# Side-chain substitutions in a minibinder against a response regulator

The target was a response regulator transcription factor, possibly a single domain of it, from an unclassified member of the Caldilineaceae.

Target sequence: MTQEISVMLVDDQQLFREGMALLIESIDDMTLIGEAANGQEAIDLYAVLQPDVVLMDVQMPGINGVEAIRRICAQDRSAKIIILSTFGEDEYIFEGLRAGARGYVLKATESRALSDAVRAVNRGGVWMDVTSASKLVDEFIRLPSPSLHQGASGLMSEPINERELEILRLMARGLRNREIARHLHLAEGTVKNYISSILRKLNVQDRTHAVARAKELGLI

Starting 87-residue minibinder: MSPAMARARSPYLIRVMSPFPARLRYYIEHPEEIDVDDLKEFAREVVDNLEEAERNVKATGDKRLARLVEEIKELLFELIQIMFKMM

Backbone model:
């Protein structure tokens, strides 16, 4: 049998590992060279076995799969790790991607999709099906905008435009929305939309914080 | 959706989604210039169209749409991975 892609499997569930081992060994360009039942075993075995691809469950007792991904990728920047997930583990998936994972596959997925994922990631690509992509985007949308601690380029998500700056100055004078609308010859609903955009761009919760942040940044 | 309705829908999906790869590549190449809120809106648009397009490909076998879907999926995953590393 040709053994071109070496695979290591990491999952705390013995039955799942036994089923995956049979599946992987039935695929002619793959071989399972190691199994780990937890994150620490995965880290230790990775250093010894140097697999081409790691299939990593992210929710395990002790050192979880996300931390294992991070430590393996810190040790080997070329590590090729595919997250294995059950439906509903979205928070671990995001952290695993941030830690360096190259792919994401549901445990219930079909064997052909798994083999395609292993091949794609082994070639340096990435892998995700549309159902998984939708879940990742849903969680990405729920995340708050980057904090001020996310480096200088992330302090403000989008520049304040000239109209928004006019509105900020009027807010700083204490004008209410109706007064701003009259001053700028706009509908009050339009002013509310501009203020919502300003709050989003400055990453603040209300107009008092918007004025304070704008003064802090030197916009007014 | 019937196969006939799906076949009528394929050209629309191709037209709507054909600009996505270039925009995704731009974000991938300039990650420090990304507006996160604009990216969130764009990512939602991409996924919503991908969901319909994948169902359409299964119903019709449209190869041009299938290739576009696969290209967009790869670019979206790479972009999201980059964004999460930056956060």
């Amino acid at each position: 049998m040709t053994q071109e892609i070496s695979v290591m499997l990491v999952d705390d569930q013995q039955l799942f590992r036994e089923g995956m081992a049979l599946l992987i060994e039935s695929i002619d360009d793959m071989t399972l060279i190691g199994e780990a039942a937890n994150g620490q075993e995965a880290i230790d075995l990775y250093a010894v076995l140097q697999p081409d691809v790691v299939l990593m469950d992210v929710q395990m007792p002790g050192i979880n799969g996300v931390e294992a991904i991070r430590r393996i990728c810190a040790q080997d920047r070329s590590a090729k790790i595919i997250i294995l997930s059950t439906f509903g583990e979205d928070e671990y998936i995001f952290e695993g991607l941030r830690a360096g994972a190259r792919g994401y596959v549901l445990k219930a997925t079909e064997s052909r999709a798994l083999s395609d994922a292993v091949r794609a990631v082994n070639r340096g690509g990435v892998w995700m099906d549309v159902t998984s992509a939708s879940k990742l985007v849903d969680e990405f949308i729920r995340l708050p905008s980057p904090s001020l601690h996310q480096g200088a380029s992330g302090l403000m998500s989008e520049p304040i435009n000239e109209r928004e700056l006019e509105i900020l100055r009027l807010m700083a004078r204490g004008l209410r929305n109706r007064e701003i609308a009259r001053h700028l010859h706009l509908a009050e609903g339009t002013v509310k939309n501009y203020i919502s955009s300003i709050l989003r761009k400055l990453n603040v919760q209300d107009r008092t914080h918007a004025v304070a942040r704008a003064k802090e940044l030197g916009l007014i | 959706m019937s196969p006939a309705m799906a076949r009528a829908r394929s050209p629309y999906l191709i037209r709507v989604m054909s600009p996505f790869p270039a925009r995704l590549r731009y974000y991938i190449e300039h990650p420090e210039e990304i507006d996160v809120d604009d990216l969130k809106e764009f990512a939602r648009e991409v996924v919503d169209n991908l969901e319909e397009a994948e169902r359409n490909v299964k119903a019709t076998g449209d190869k041009r749409l299938a290739r576009l879907v696969e290209e967009i999926k790869e670019l979206l995953f790479e972009l999201i991975q980059i964004m999460f590393k930056m956060m």

The site combined a largely nonpolar helical stretch, from target Val130 to Ile141, with a neighbouring surface around Phe94, Leu97, Val126 and Met128. The binder met it with helices 2 and 3. All structures and binding outcomes here were computed, and none was measured. Every substitution was made on the binder.

## Step 1: Positions 44 and 80

The mutant with phenylalanine in place of Arg44 and tyrosine in place of Ile80 was classed as affinity-reducing in the prediction. Arg44, on helix 2, had formed a salt bridge with target Asp138, while Ile80, on helix 3, had grazed target Val137. The variant could not be placed reliably. Lost charge or added bulk could have been responsible.

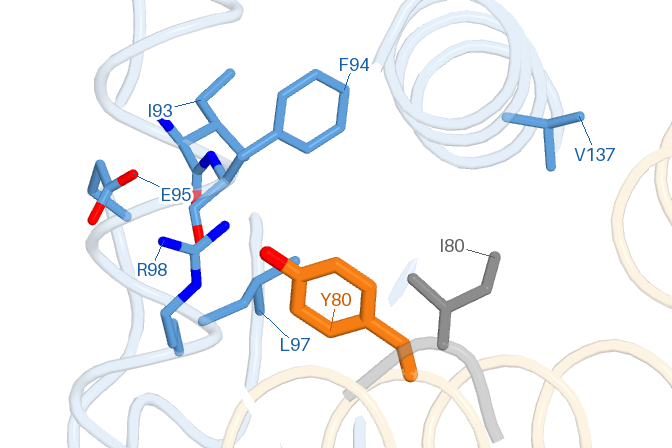
Tyrosine (orange) in place of Ile80 (gray), overlaid on the earlier pose near target Phe94, Leu97 and Val137 (blue). Dashes in these pictures mark polar contacts in a single prediction; the text counts only contacts that most of the models share.

## Step 2: Position 76

Bottom line on tryptophan in place of Leu76: far poorer predicted binding. This helix 3 leucine had only brushed target Ala133. No dependable pose emerged, suggesting that light contact did not mean room for an indole ring.

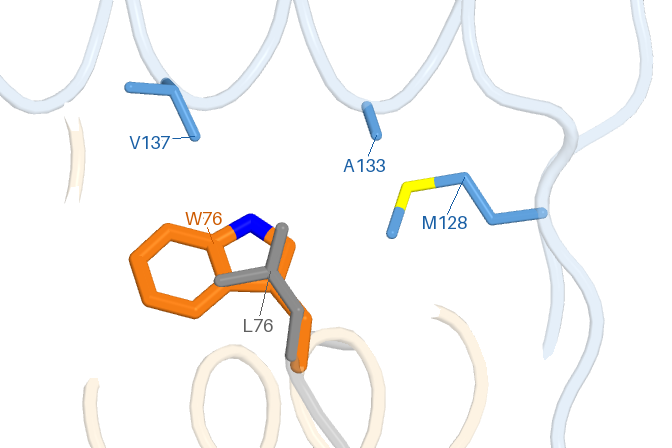
Tryptophan in place of Leu76, overlaid on the earlier pose near target Met128, Ala133 and Val137.

## Step 3: Position 47

With histidine in place of Val47, the running best was expected to remain much the better binder. Valine had nestled against target Ala133, Ser134 and Val137 from helix 2. A larger, polar ring probably fitted badly there, though its placement was uncertain.

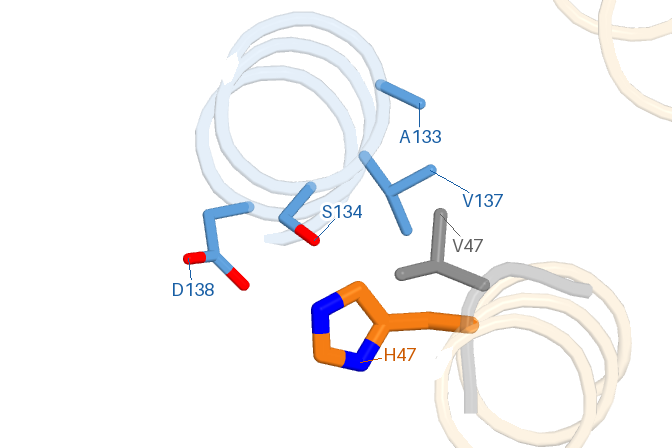
Histidine in place of Val47, with target Ala133, Ser134 and Val137.

## Step 4: Positions 40 and 50

Glutamate in place of Lys40 with phenylalanine in place of Leu50 was predicted to be strongly affinity-reducing. Lys40 had lain against target Phe140 and Ile141 and hydrogen-bonded to the Leu143 backbone, while Leu50 had touched target Val130. Glutamate cannot replace lysine as a donor, but without a credible pose or separate variants, neither helix 2 change could be singled out.

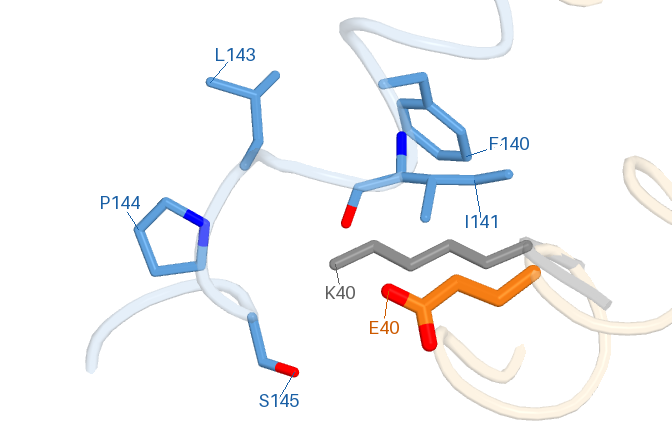
Glutamate in place of Lys40, overlaid on the earlier pose near target Phe140, Ile141 and Leu143.

## Step 5: Position 73

The verdict on tryptophan in place of Lys73 was poorer predicted binding. This helix 3 lysine had rested on target Val130. The rigid ring may have been too bulky, but no trustworthy pose showed it.

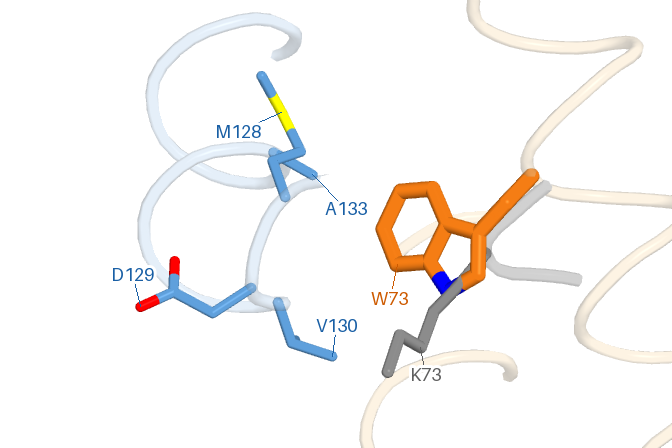
Tryptophan in place of Lys73, with target Met128, Asp129 and Val130.

## Step 6: Positions 78 and 84

Given tyrosine in place of Glu78 and leucine in place of Phe84, the running best was far outperformed in predicted binding. Both helix 3 substitutions were carried forward.

Glu78 had lacked a steady partner, whereas tyrosine reached target Val126. Leu84 kept target Phe94, exchanged Phe140 and Leu143 for Leu97, Arg98 and Leu136, and hydrogen-bonded through its own backbone to Arg98. The pose shifted, bringing binder Met83 against target Val137 and binder Met86 against target Phe140. A smaller side chain may have let the helix reseat while tyrosine covered nonpolar surface, but their contributions were not separated.

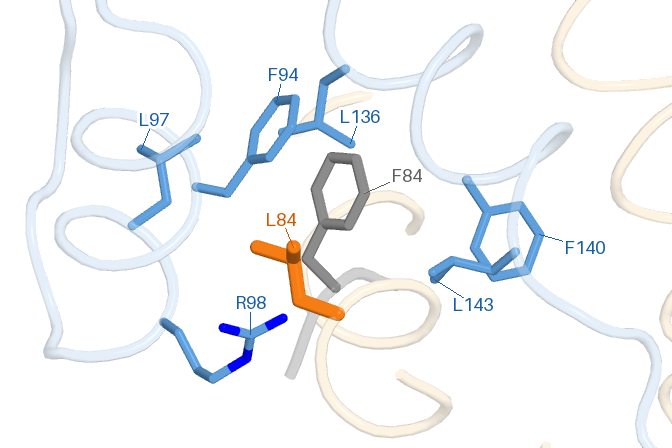
Leucine in place of Phe84, with target Phe94, Leu97, Arg98 and Leu136.

## Step 7: Position 83

Isoleucine in place of Met83 was computed to be roughly affinity-neutral and was not kept. This helix 3 position held on to target Phe140 but lost Val137, so the latter contact apparently mattered little.

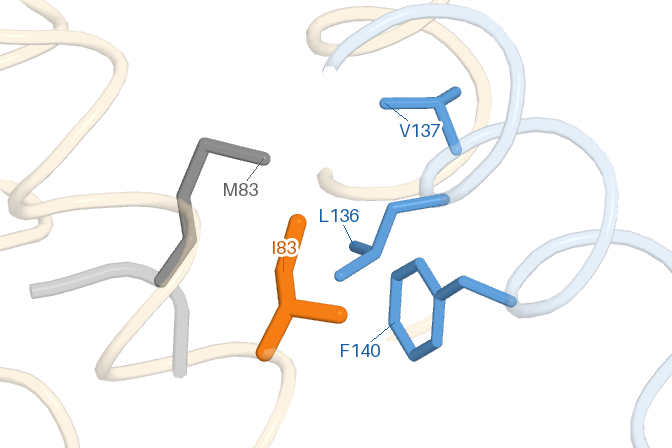
Isoleucine in place of Met83, with target Leu136, Val137 and Phe140.

## Step 8: Positions 35 and 78

Bottom line on asparagine in place of Asp35 and isoleucine in place of Tyr78: poorer modelled binding. Asp35, in a loop, had made a hydrogen bond to target Asn161 and a salt bridge to Lys201, despite sitting near the like-charged Glu164. Tyr78 had covered target Val126. Neither replacement held a steady contact.

Binder Gln81 gained a hydrogen bond to the target Ala101 backbone, but binder Ile80, Met83 and Met86 lost packing. Either substitution could have caused the decline.

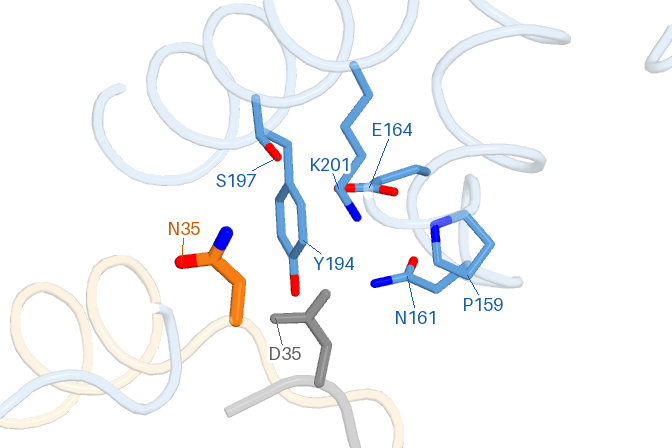
Asparagine in place of Asp35, with target Asn161, Glu164 and Lys201.

## Step 9: Position 73

With leucine in place of Lys73, the running best was predicted to be outperformed, and the substitution was kept. Lysine had engaged only target Val130, while leucine added Met128 and Asp129. A compact, uncharged side chain plausibly suited this greasy patch.

As the pose moved, binder Leu76 met target Met128 and binder Gln81 bonded to the target Ala101 backbone. Binder Ile80, Met83 and Met86 gave up packing against target Ala133, Val137 and Phe140, respectively.

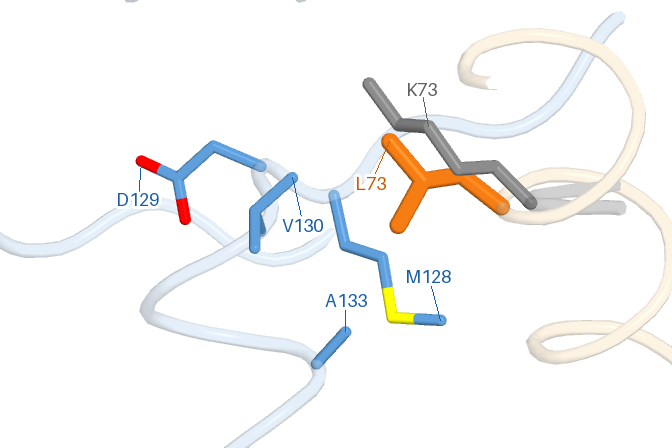
Leucine in place of Lys73, with target Met128, Asp129 and Val130.

## Step 10: Position 73

The mutant with asparagine in place of Leu73 was modelled as affinity-reducing. It traded leucine's packing for a hydrogen bond to the target Met128 backbone. The binder shifted, losing its Leu76 contact with Met128 and its Gln81 bond to target Ala101. The new bond apparently did not repay those losses.

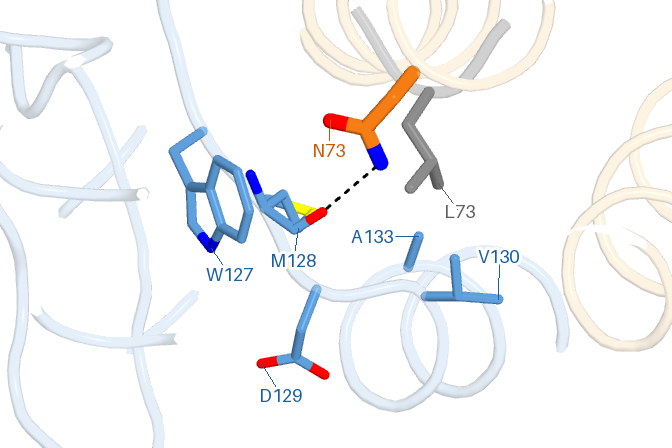
Asparagine in place of Leu73, with target Met128, Asp129 and Val130.

## Step 11: Position 77

Serine in place of Phe77 came down to far poorer predicted binding. From helix 3, the ring had spanned target Leu97, Arg102, Gly103, Val126, Trp127 and Met128. Serine reached only Val126 and Met128, probably leaving a hollow, and binder Glu74 and Leu76 lost contacts too.

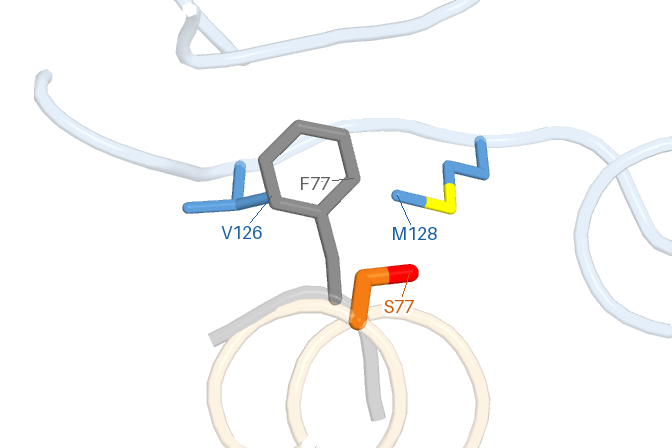
Serine in place of Phe77, with the old binder overlaid on the new pose near target Val126 and Met128.

## Step 12: Position 73

Against serine in place of Leu73, the running best remained the better predicted binder. Serine merely skimmed target Val130, and binder Leu76 again lost target Met128. It seemed too short and polar to cover leucine's patch.

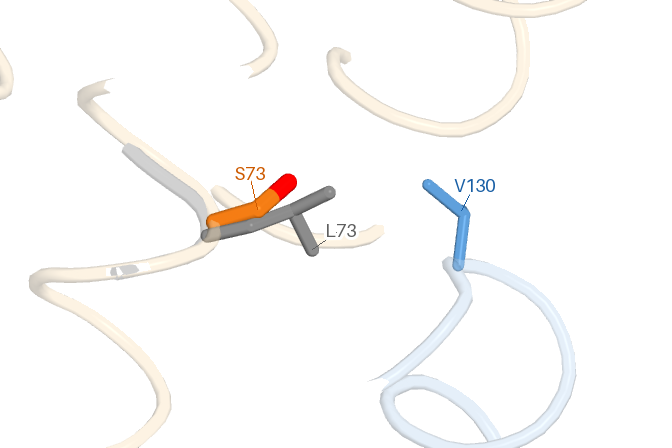
Serine in place of Leu73, with the old binder overlaid on the new pose near target Val130.

## Step 13: Position 80

Leucine in place of Ile80 was predicted to be affinity-enhancing and was carried forward. Isoleucine had made only glancing contact with target Phe94, Leu97, Leu136 and Val137. Leucine settled against target Leu136 and Phe140, although binder Leu84 lost its packing against target Arg98. As the two are isomers, the gain probably came from shape, with leucine branching farther from the backbone.

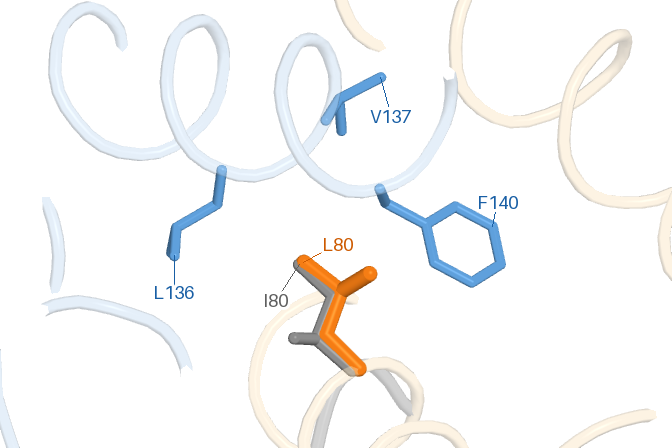
Leucine in place of Ile80, with the old binder overlaid on the new pose near target Leu136, Val137 and Phe140.

## Step 14: Position 84

Bottom line on tryptophan in place of Leu84: poorer computed binding. The pose shifted, preserving contact with target Phe94 but losing Leu97 and the hydrogen bond to Arg98. The large ring may have kept the helix from seating closely.

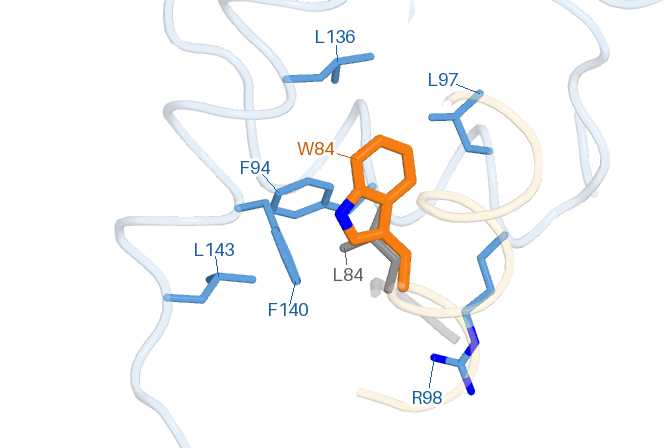
Tryptophan in place of Leu84, with target Phe94, Leu97 and Arg98.

## Step 15: Position 77

With aspartate in place of Phe77, the running best stayed far ahead in predicted binding. Aspartate retained target Val126 and Met128 but lost Leu97, Arg102 and Gly103. The pose moved, and binder Leu73 and Leu76 both left target Met128. As with serine, the missing ring was the likely cause, perhaps compounded by a charge on nonpolar surface.

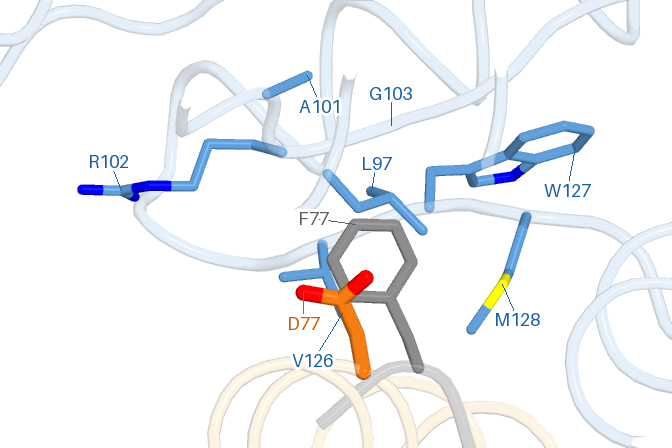
Aspartate in place of Phe77, with target Leu97, Arg102, Val126 and Met128.

## What the predictions favored

The best design came from step 13 and ranked far above the start, with a confidently predicted interface. Its substitutions, Leu73, Tyr78, Leu80 and Leu84, all lay on helix 3.

Final sequence: MSPAMARARSPYLIRVMSPFPARLRYYIEHPEEIDVDDLKEFAREVVDNLEEAERNVKATGDKRLARLVEEILELLFYLLQIMLKMM

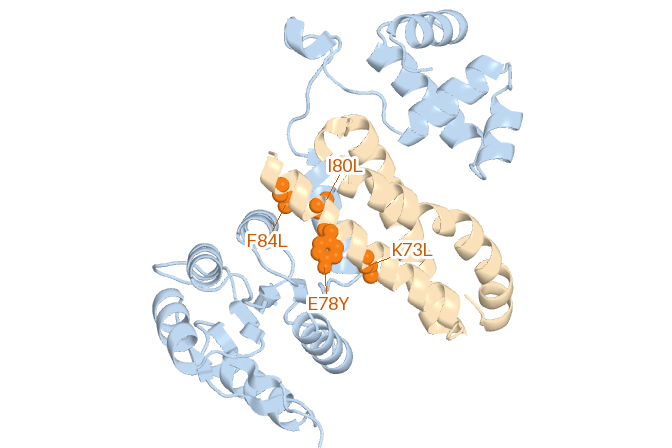
The final complex, with the target pale blue, the binder pale orange and side chains differing from the start as orange spheres.

On binder helix 3, the predictions favored phenylalanine at 77 and leucines at 73 and 80, covering the target from Leu97 and Met128 across to Phe140. Tyr78 and Leu84 were favored as a pair, while position 83 accepted methionine or isoleucine. On helix 2, they favored keeping small, nonpolar Val47. Binder Lys40 beside target Phe140 and binder Arg44 opposite target Asp138 also looked worth retaining, though each was changed only alongside another residue.

The changes to avoid were tryptophan at 73, 76 or 84, histidine at 47, and small polar side chains at 73 or 77. Predicted binding benefited from nonpolar side chains shaped to fit, and extra bulk alone did not help.